# Redesigning a minibinder against a putative pterin-4-alpha-carbinolamine dehydratase

Our target is the putative pterin-4-alpha-carbinolamine dehydratase of Vibrio cholerae serotype O1.

Here is the target sequence: MLDELRCEACSAGAIGLTSEEQQQLLSELDGWALIHRDGIAQLEKRYRFKNFKQAWAFSNQIAELAEQEFHNPAILLEWGNVTVTWWSHSIKGLHKNDFICAAKCDALT

And here is the starting binder: MTLLERGARLARSFPDEIRALADGGGPLRVVVRADLPAPDPSRRRTIEVELERDGDTVSFTITVRGPDADPLTITVRMPADELLDFLAAFR

This is the structural model for those sequences.
């Protein structure tokens, strides 16, 4: 299962995923969208919560996960919502780590 | 200490600017930067807090940057009239 894997180092020379690999990995996730922002493929999901306190707690869990995996997302915290976006800056696109971390985010809920 | 707590404390070190932004009569954007303490100076990270007002909405963004990782960003979006109470909650 993706959520049981550990993220690996991703240098600028790492080989990114083909479109087919991205779609295969995306099919293993639920509710994540593959988006493009400024030509960079990113993986994004919006989580809904009953109130700000619950959304806040989730955002802190995501930040802790990022520290544990040495891979960082963008986190948008709003009242009742957390939007999480994963991509790999070093390759300007998607690496398997982004899908691993996305699966780990889902395991927190 | 969470990143939200660190960011809020950093923002509160500039209380006049933040109050003016929250009230709507001052700047639309306030940016504050600081170094995070580190045992090894070569691994020092920076924290940046940006408050930006757009109409009656404020975005409070914390960005942590380091030499070895993608930046970590957390953005909180809220009504402008809730900003001061939000920051005060981190006392």
């Amino acid at each position: 299962m993706l959520d049981e894997l550990r993220c690996e180092a991703c240098s600028a020379g790492a080989i990114g995923l083909t479109s087919e690999e991205q779609q295969q990995l995306l099919s293993e996730l639920d509710g994540w969208a593959l988006i493009h922002r400024d030509g960079i493929a990113q993986l994004e999901k919006r989580y809904r919560f009953k109130n700000f306190k619950q959304a806040w707690a989730f955002s802190n869990q995501i930040a802790e996960l990022a520290e544990q995996e040495f891979h960082n997302p963008a986190i948008l915290l709003e009242w009742g919502n957390v939007t999480v976006t994963w991509w790999s800056h070093s390759i300007k696109g998607l690496h398997k780590n982004d899908f691993i971390c996305a699966a780990k985010c889902d395991a927190l809920t | 200490m969470t990143l939200l707590e660190r960011g809020a404390r950093l923002a509160r070190s500039f209380p006049d600017e933040i109050r003016a932004l929250a009230d709507g009569g001052g700047p639309l954007r306030v940016v504050v930067r600081a170094d995070l303490p580190a045992p090894d100076p070569s691994r020092r990270r920076t924290i940046e807090v940006e408050l930006e007002r757009d109409g009656d909405t404020v975005s409070f963004t914390i960005t942590v940057r380091g030499p070895d990782a993608d930046p970590l960003t957390i953005t909180v979006r809220m009504p402008a009239d809730e900003l001061l109470d939000f920051l005060a909650a981190f006392r």

Nothing here is measured: all structures and outcomes are computed predictions.

Round 1. We begin with two binder loop swaps, T2S and G66A. T2 grazes target N60, while G66 has no lasting contact. Grafting these onto the starting design leaves its predicted grip about unchanged, so we keep the original. S2 brushes target W56 and N60. Binder R45 loses its salt bridge to target E67, and binder F90 leaves target W56, at no evident cost.

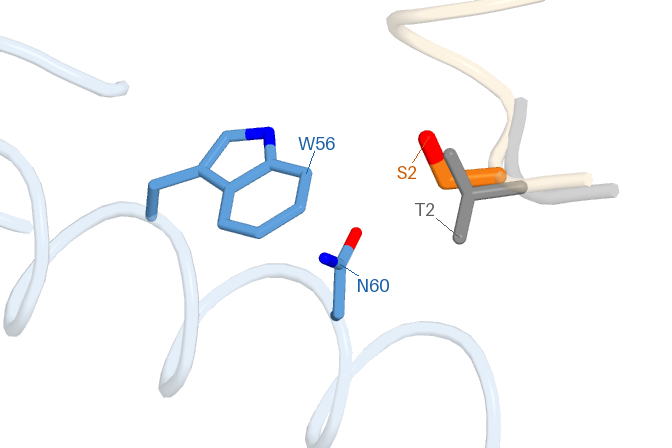
T2S beside target W56 and N60, with the old side chain gray, the new one orange and target residues blue. Only one of the repeated predictions is pictured each time, with dashes for its possible hydrogen bonds; only those that persist from model to model count as bonds in the text.

Round 2. Now take R12A, S13T, A38S and V76I. Only V76, on the binder's fourth strand, touches the target, at F52 and L77. Following these swaps, the complex is predicted to be more stable, and we carry all four forward. I76 keeps the same partners, while binder T2 gains a hydrogen bond to target N60 and binder L4 settles against it too. We cannot credit any single swap.

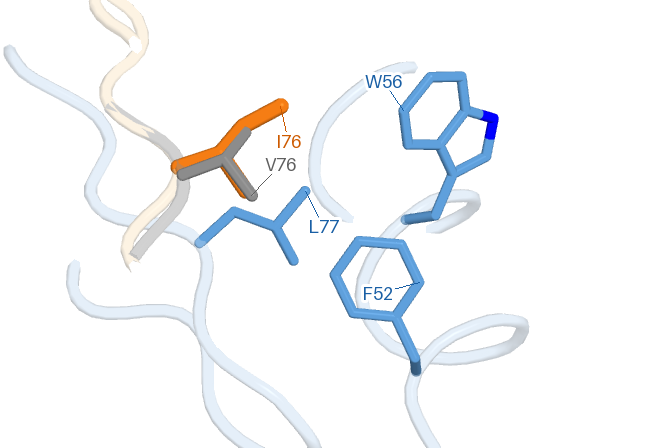
V76I with target F52, W56 and L77.

Round 3. Next is F86L, in the binder's third helix, where phenylalanine rests against target F52 and W56. Following this swap, predicted binding is enhanced, and we keep it. L86 touches only W56, but binder L4 gains a backbone hydrogen bond to target N60 and contact with target L77. Perhaps the smaller side chain lets the first helix seat better.

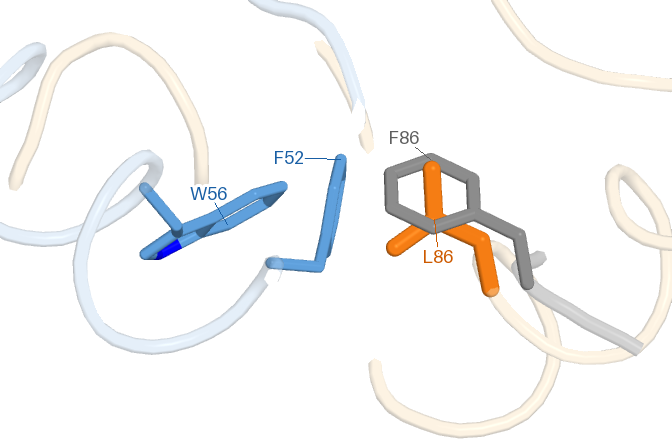
F86L with target F52 and W56.

Round 4. Consider L4A with I74Q. L4, in the binder's first helix, touches target W56, N60 and L77; I74, on its fourth strand, lies against target I75. Versus the best design so far, this variant is predicted to bind far worse. No reliable bound arrangement emerges. Trimming one hydrophobic side chain and making another polar could each be responsible.

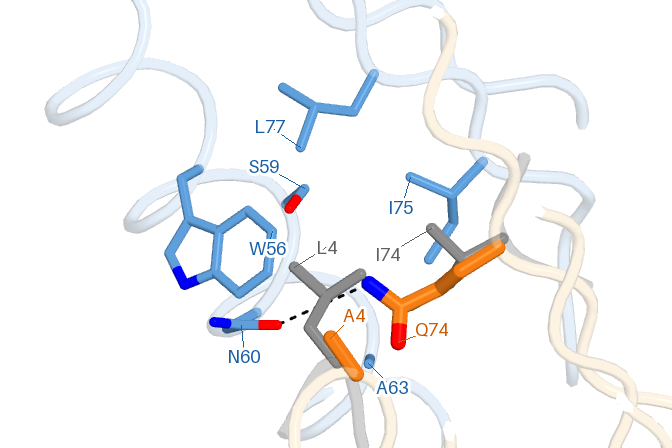
L4A and I74Q with target W56, N60, I75 and L77.

Round 5. Here we pair L4V, at that same helix contact, with R77Y. Binder R77 touches target L76, bonds to the backbone of target L77 and forms a salt bridge with target E78. We would expect this variant to bind far more weakly than the best design so far. It cannot be placed confidently on the target. Valine's shorter reach, the lost charge, or both may matter.

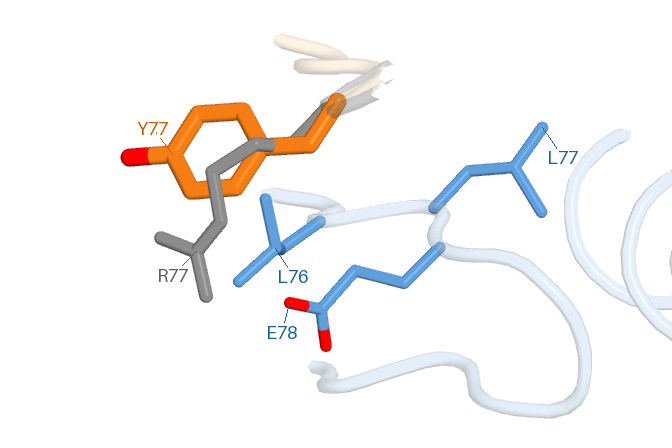
R77Y with target L76, L77 and E78.

Round 6. I76V and L86F restore two starting residues. Binder I76 touches target F52 and L77, and binder L86 touches target W56. With both installed, the model predicts a far inferior binder. V76 keeps its partners and F86 regains target F52, but binder T2 and L4 lose their hydrogen bonds to target N60. That fits the idea that phenylalanine here displaces the first helix.

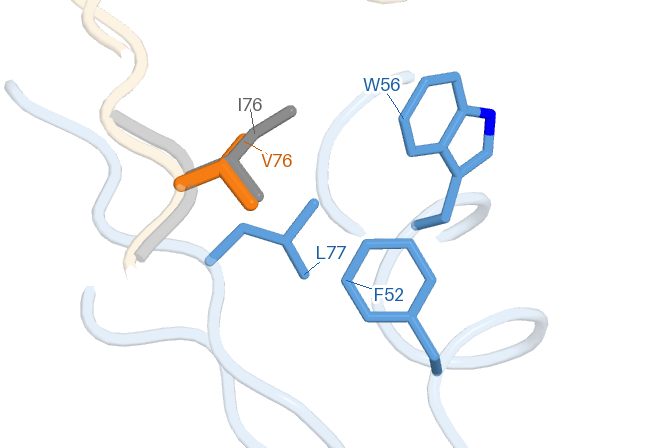
I76V with target F52, W56 and L77.

Round 7. Now come R65E, G66A, P67R and T73S. Only binder T73 engages the target, through backbone hydrogen bonds with P73 and I75. Grafting these onto the best design so far leaves its computed grip much the same, and we pass them over. S73 keeps both bonds, which need no particular side chain to form.

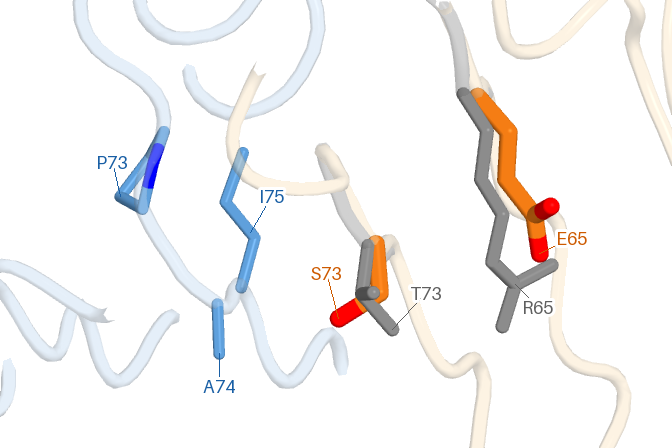
T73S and R65E with target P73, A74 and I75.

Round 8. Take L4A with S38D. Binder L4 meets target W56, N60 and L77, while S38 sits in a binder loop without steady contact. Following these swaps, the modelled complex is far less stable. A4 retains only W56, and binder T2 loses its hydrogen bond to target N60. Losing leucine's reach is the likelier cause, though it is not tested alone.

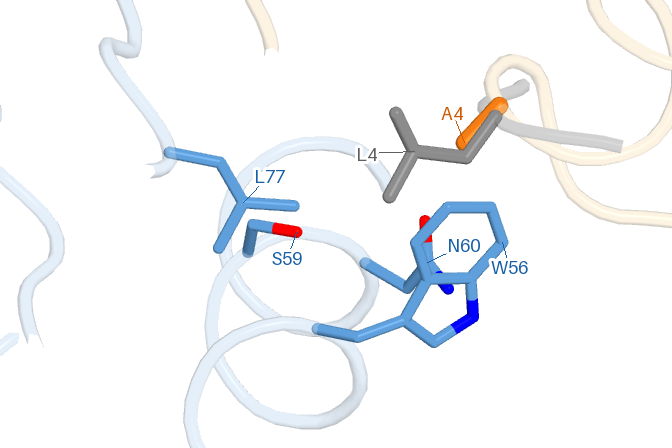
L4A with target W56, S59, N60 and L77.

Round 9. T73V and T75V both lie on the binder's fourth strand. The threonines pair with the target backbone at P73, I75 and L77, and T75 also touches target L76. Following these swaps, predicted binding is slightly enhanced, and we keep both. The bonds to target I75 and L77 persist. Valine replaces a hydroxyl with a methyl, which may suit the hydrophobic target L76 a little better.

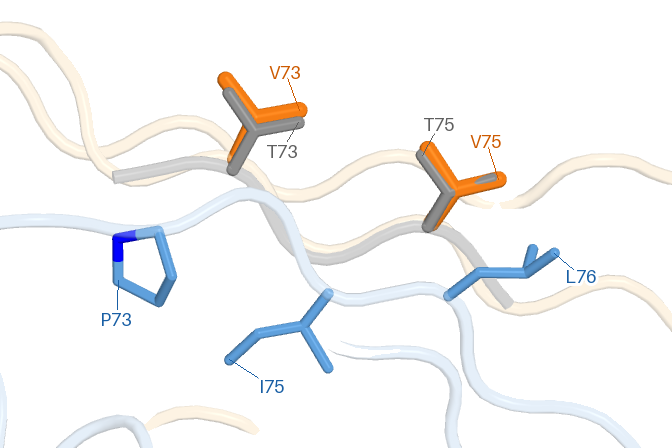
T75V and T73V with target P73, I75 and L76.

Round 10. Next are E5Y and V75W. E5, in the binder's first helix, skims target W56, and binder V75 covers target L76. Versus the best design so far, the pair binds far worse in the model. Y5 makes no steady contact, and W75 adds target A74. But binder L3 and L72 leave target A63, and binder L4 loses its bond to target N60. The added bulk may tilt the binder.

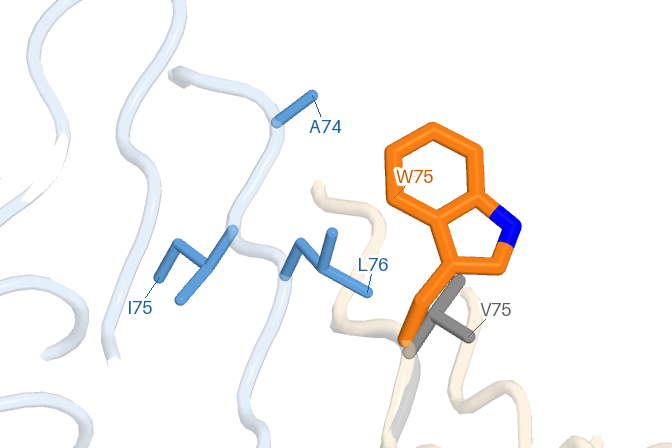
V75W with target A74, I75 and L76.

Round 11. Now I76W alone, replacing the isoleucine against target F52 and L77. We would expect this variant to bind much more weakly than the best design so far. Tryptophan also reaches target W56, yet binder T2 and L4 lose their bonds to target N60, and binder L3 leaves target A63. The large ring probably crowds the first helix.

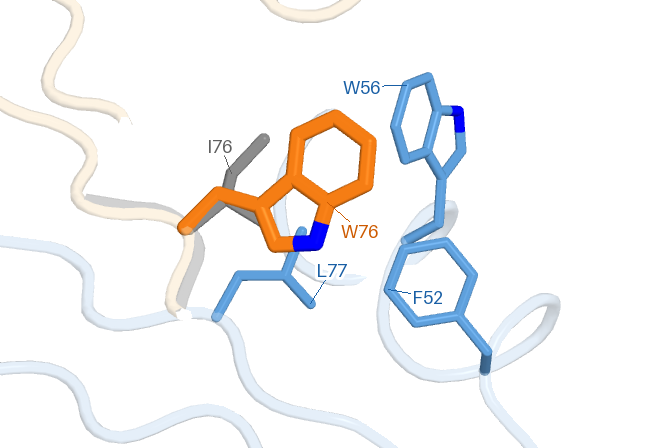
I76W with target F52, W56 and L77.

Round 12. V75L changes the binder valine that lies over target L76 and pairs with the target strand. With it installed, we get what is predicted to be an inferior binder. Leucine keeps those contacts, though binder L3 leaves target A63. The local contacts do not explain this; possibly beta-branched residues, such as valine and threonine, hold the strand's shape better.

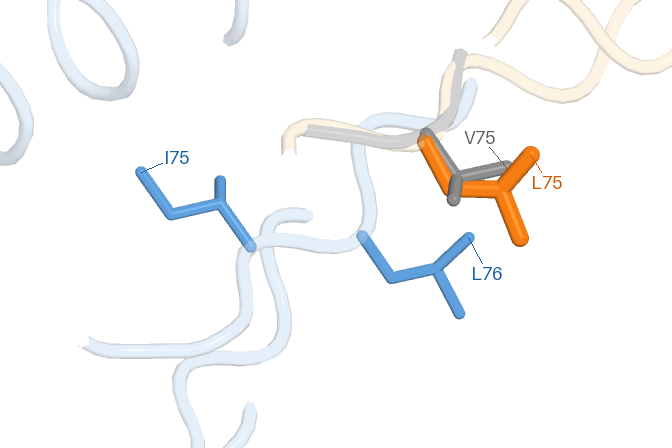
V75L with target I75 and L76.

Round 13. Here we combine T2I, A69E, D70N and L86F. Binder T2 bonds to target N60, and binder L86 touches target W56. In a binder loop, A69 grazes target F70 and N72, and D70 bonds to target N72 and H89. Grafting these onto the best design so far greatly loosens its predicted grip. N70 still bonds to the target and E69 stays marginal, but I2 loses the N60 bond. F86 again meets target F52 as the first helix loses contacts, making it one suspect among several.

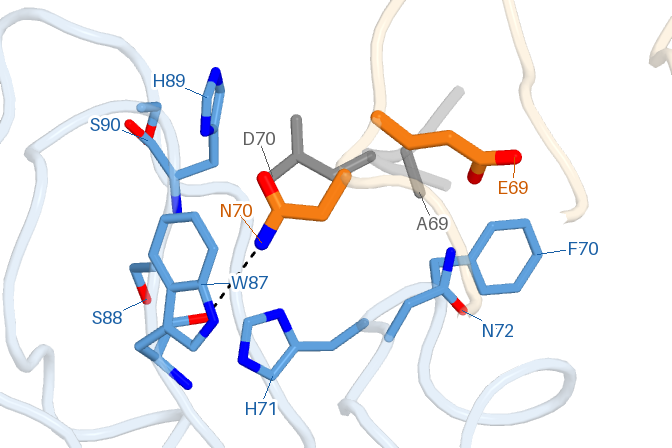
D70N and A69E with target F70, N72, W87 and H89.

Round 14. Now we try I76V by itself, against target F52 and L77. Following this swap, the complex is predicted to be about equally stable, so isoleucine stays. Valine keeps both partners. Looking back, this suggests that the loss in round 6 owes more to L86F, and that V76I may not explain round 2.

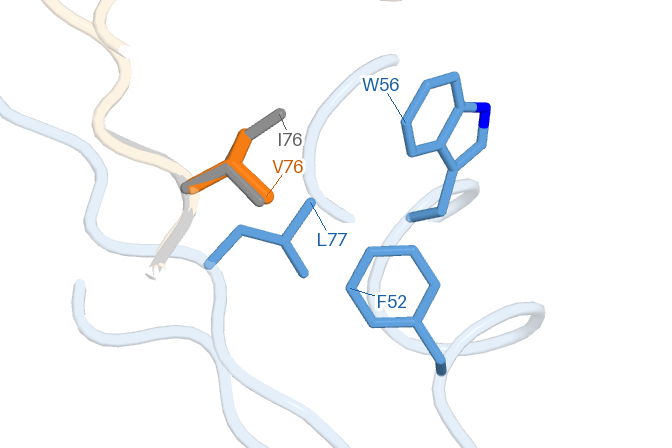
I76V with target F52, W56 and L77.

Round 15. Consider R45A, L72S, I76L and F90W. On the binder, R45 forms a salt bridge with target E67; L72 touches target A63, N72 and P73; I76 meets target F52 and L77; and F90 rests on target W56. Following these swaps, predicted binding is sharply reduced. We have no trustworthy complex to inspect, so we cannot separate lost charge, lost hydrophobic contact and altered shape.

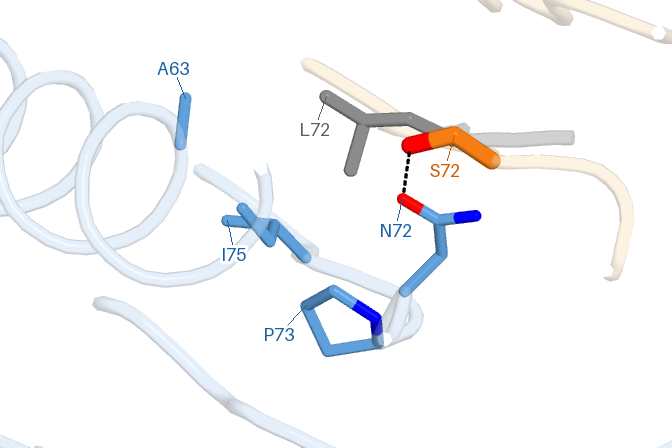
L72S with target A63, N72, P73 and I75.

Round 16. R45K and P71Y both sit in binder loops. R45 pairs with target E67, and P71 brushes target N72. Versus the best design so far, this variant is predicted to bind about equally well, and we leave it aside. Lysine preserves the salt bridge, suggesting that either positive side chain serves. Y71 leans on target H89 without evident benefit.

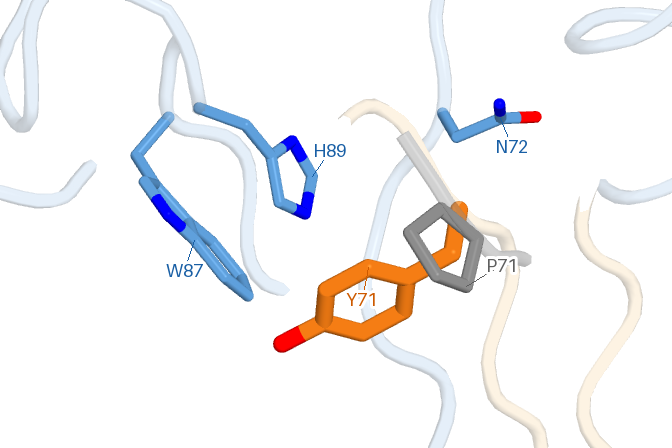
P71Y with target N72, W87 and H89.

Round 17. Take I18L, V73T, V75T and I76V. I18, in the binder's second helix, has no steady target contact; the others line target I75 to L77, with binder I76 also touching target F52. We would expect this variant to bind about as tightly as the best design so far, which stays. Strand pairing survives, so any advantage of valine over threonine looks small.

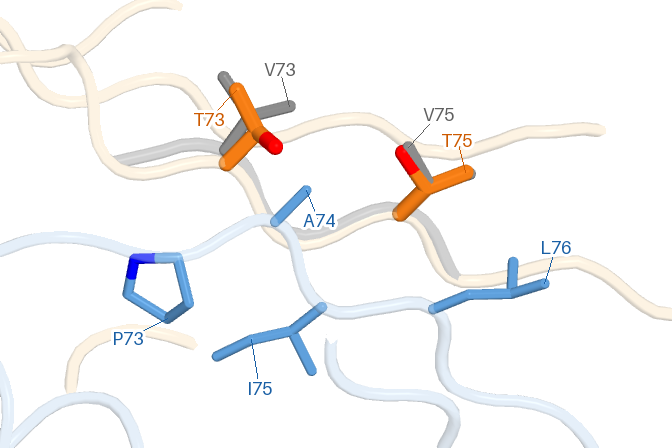
V75T and V73T with target P73, A74, I75 and L76.

The overall best comes from round 9. It carries R12A, S13T, A38S, T73V, T75V, V76I and F86L, and is predicted to bind far better than the start, with a confidently modelled interface.

Here is its sequence: MTLLERGARLAATFPDEIRALADGGGPLRVVVRADLPSPDPSRRRTIEVELERDGDTVSFTITVRGPDADPLVIVIRMPADELLDLLAAFR

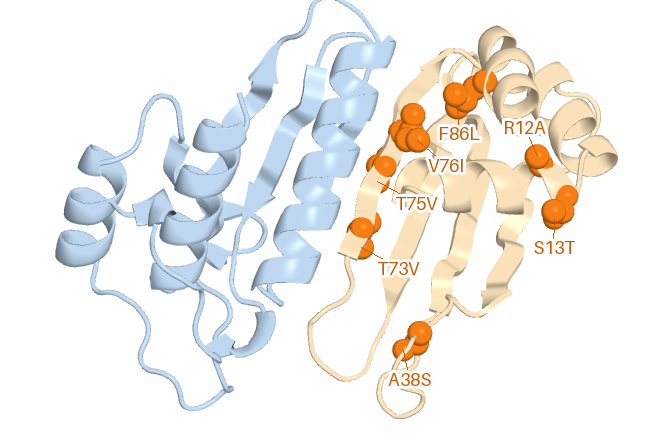
The whole final complex, target pale blue and binder pale orange, with side chains that differ from the start as orange spheres.

So what does this target want? The predictions favor a binder strand paired with the target backbone at I75 and L77, with compact, beta-branched side chains: valine or threonine at binder positions 73 and 75, and isoleucine or valine at 76. They also favor leucine at binder positions 4 and 86, both against target W56, with binder T2 and L4 hydrogen-bonded to target N60.

The favored binder keeps hydrophobic L3, L72, I74 and F90, along with D70 against target H89 and positive charges at 45 and 77 near target E67 and E78, though none of these is tested alone. The predictions argue against leucine at binder position 75 and tryptophan at 76 and, from combined swaps, against shortening L4 or putting tryptophan at 75. Phenylalanine at 86 is also disfavored. Added aromatic bulk at 75, 76 or 86 gains a local contact, but comes with lost contacts at the binder's first helix.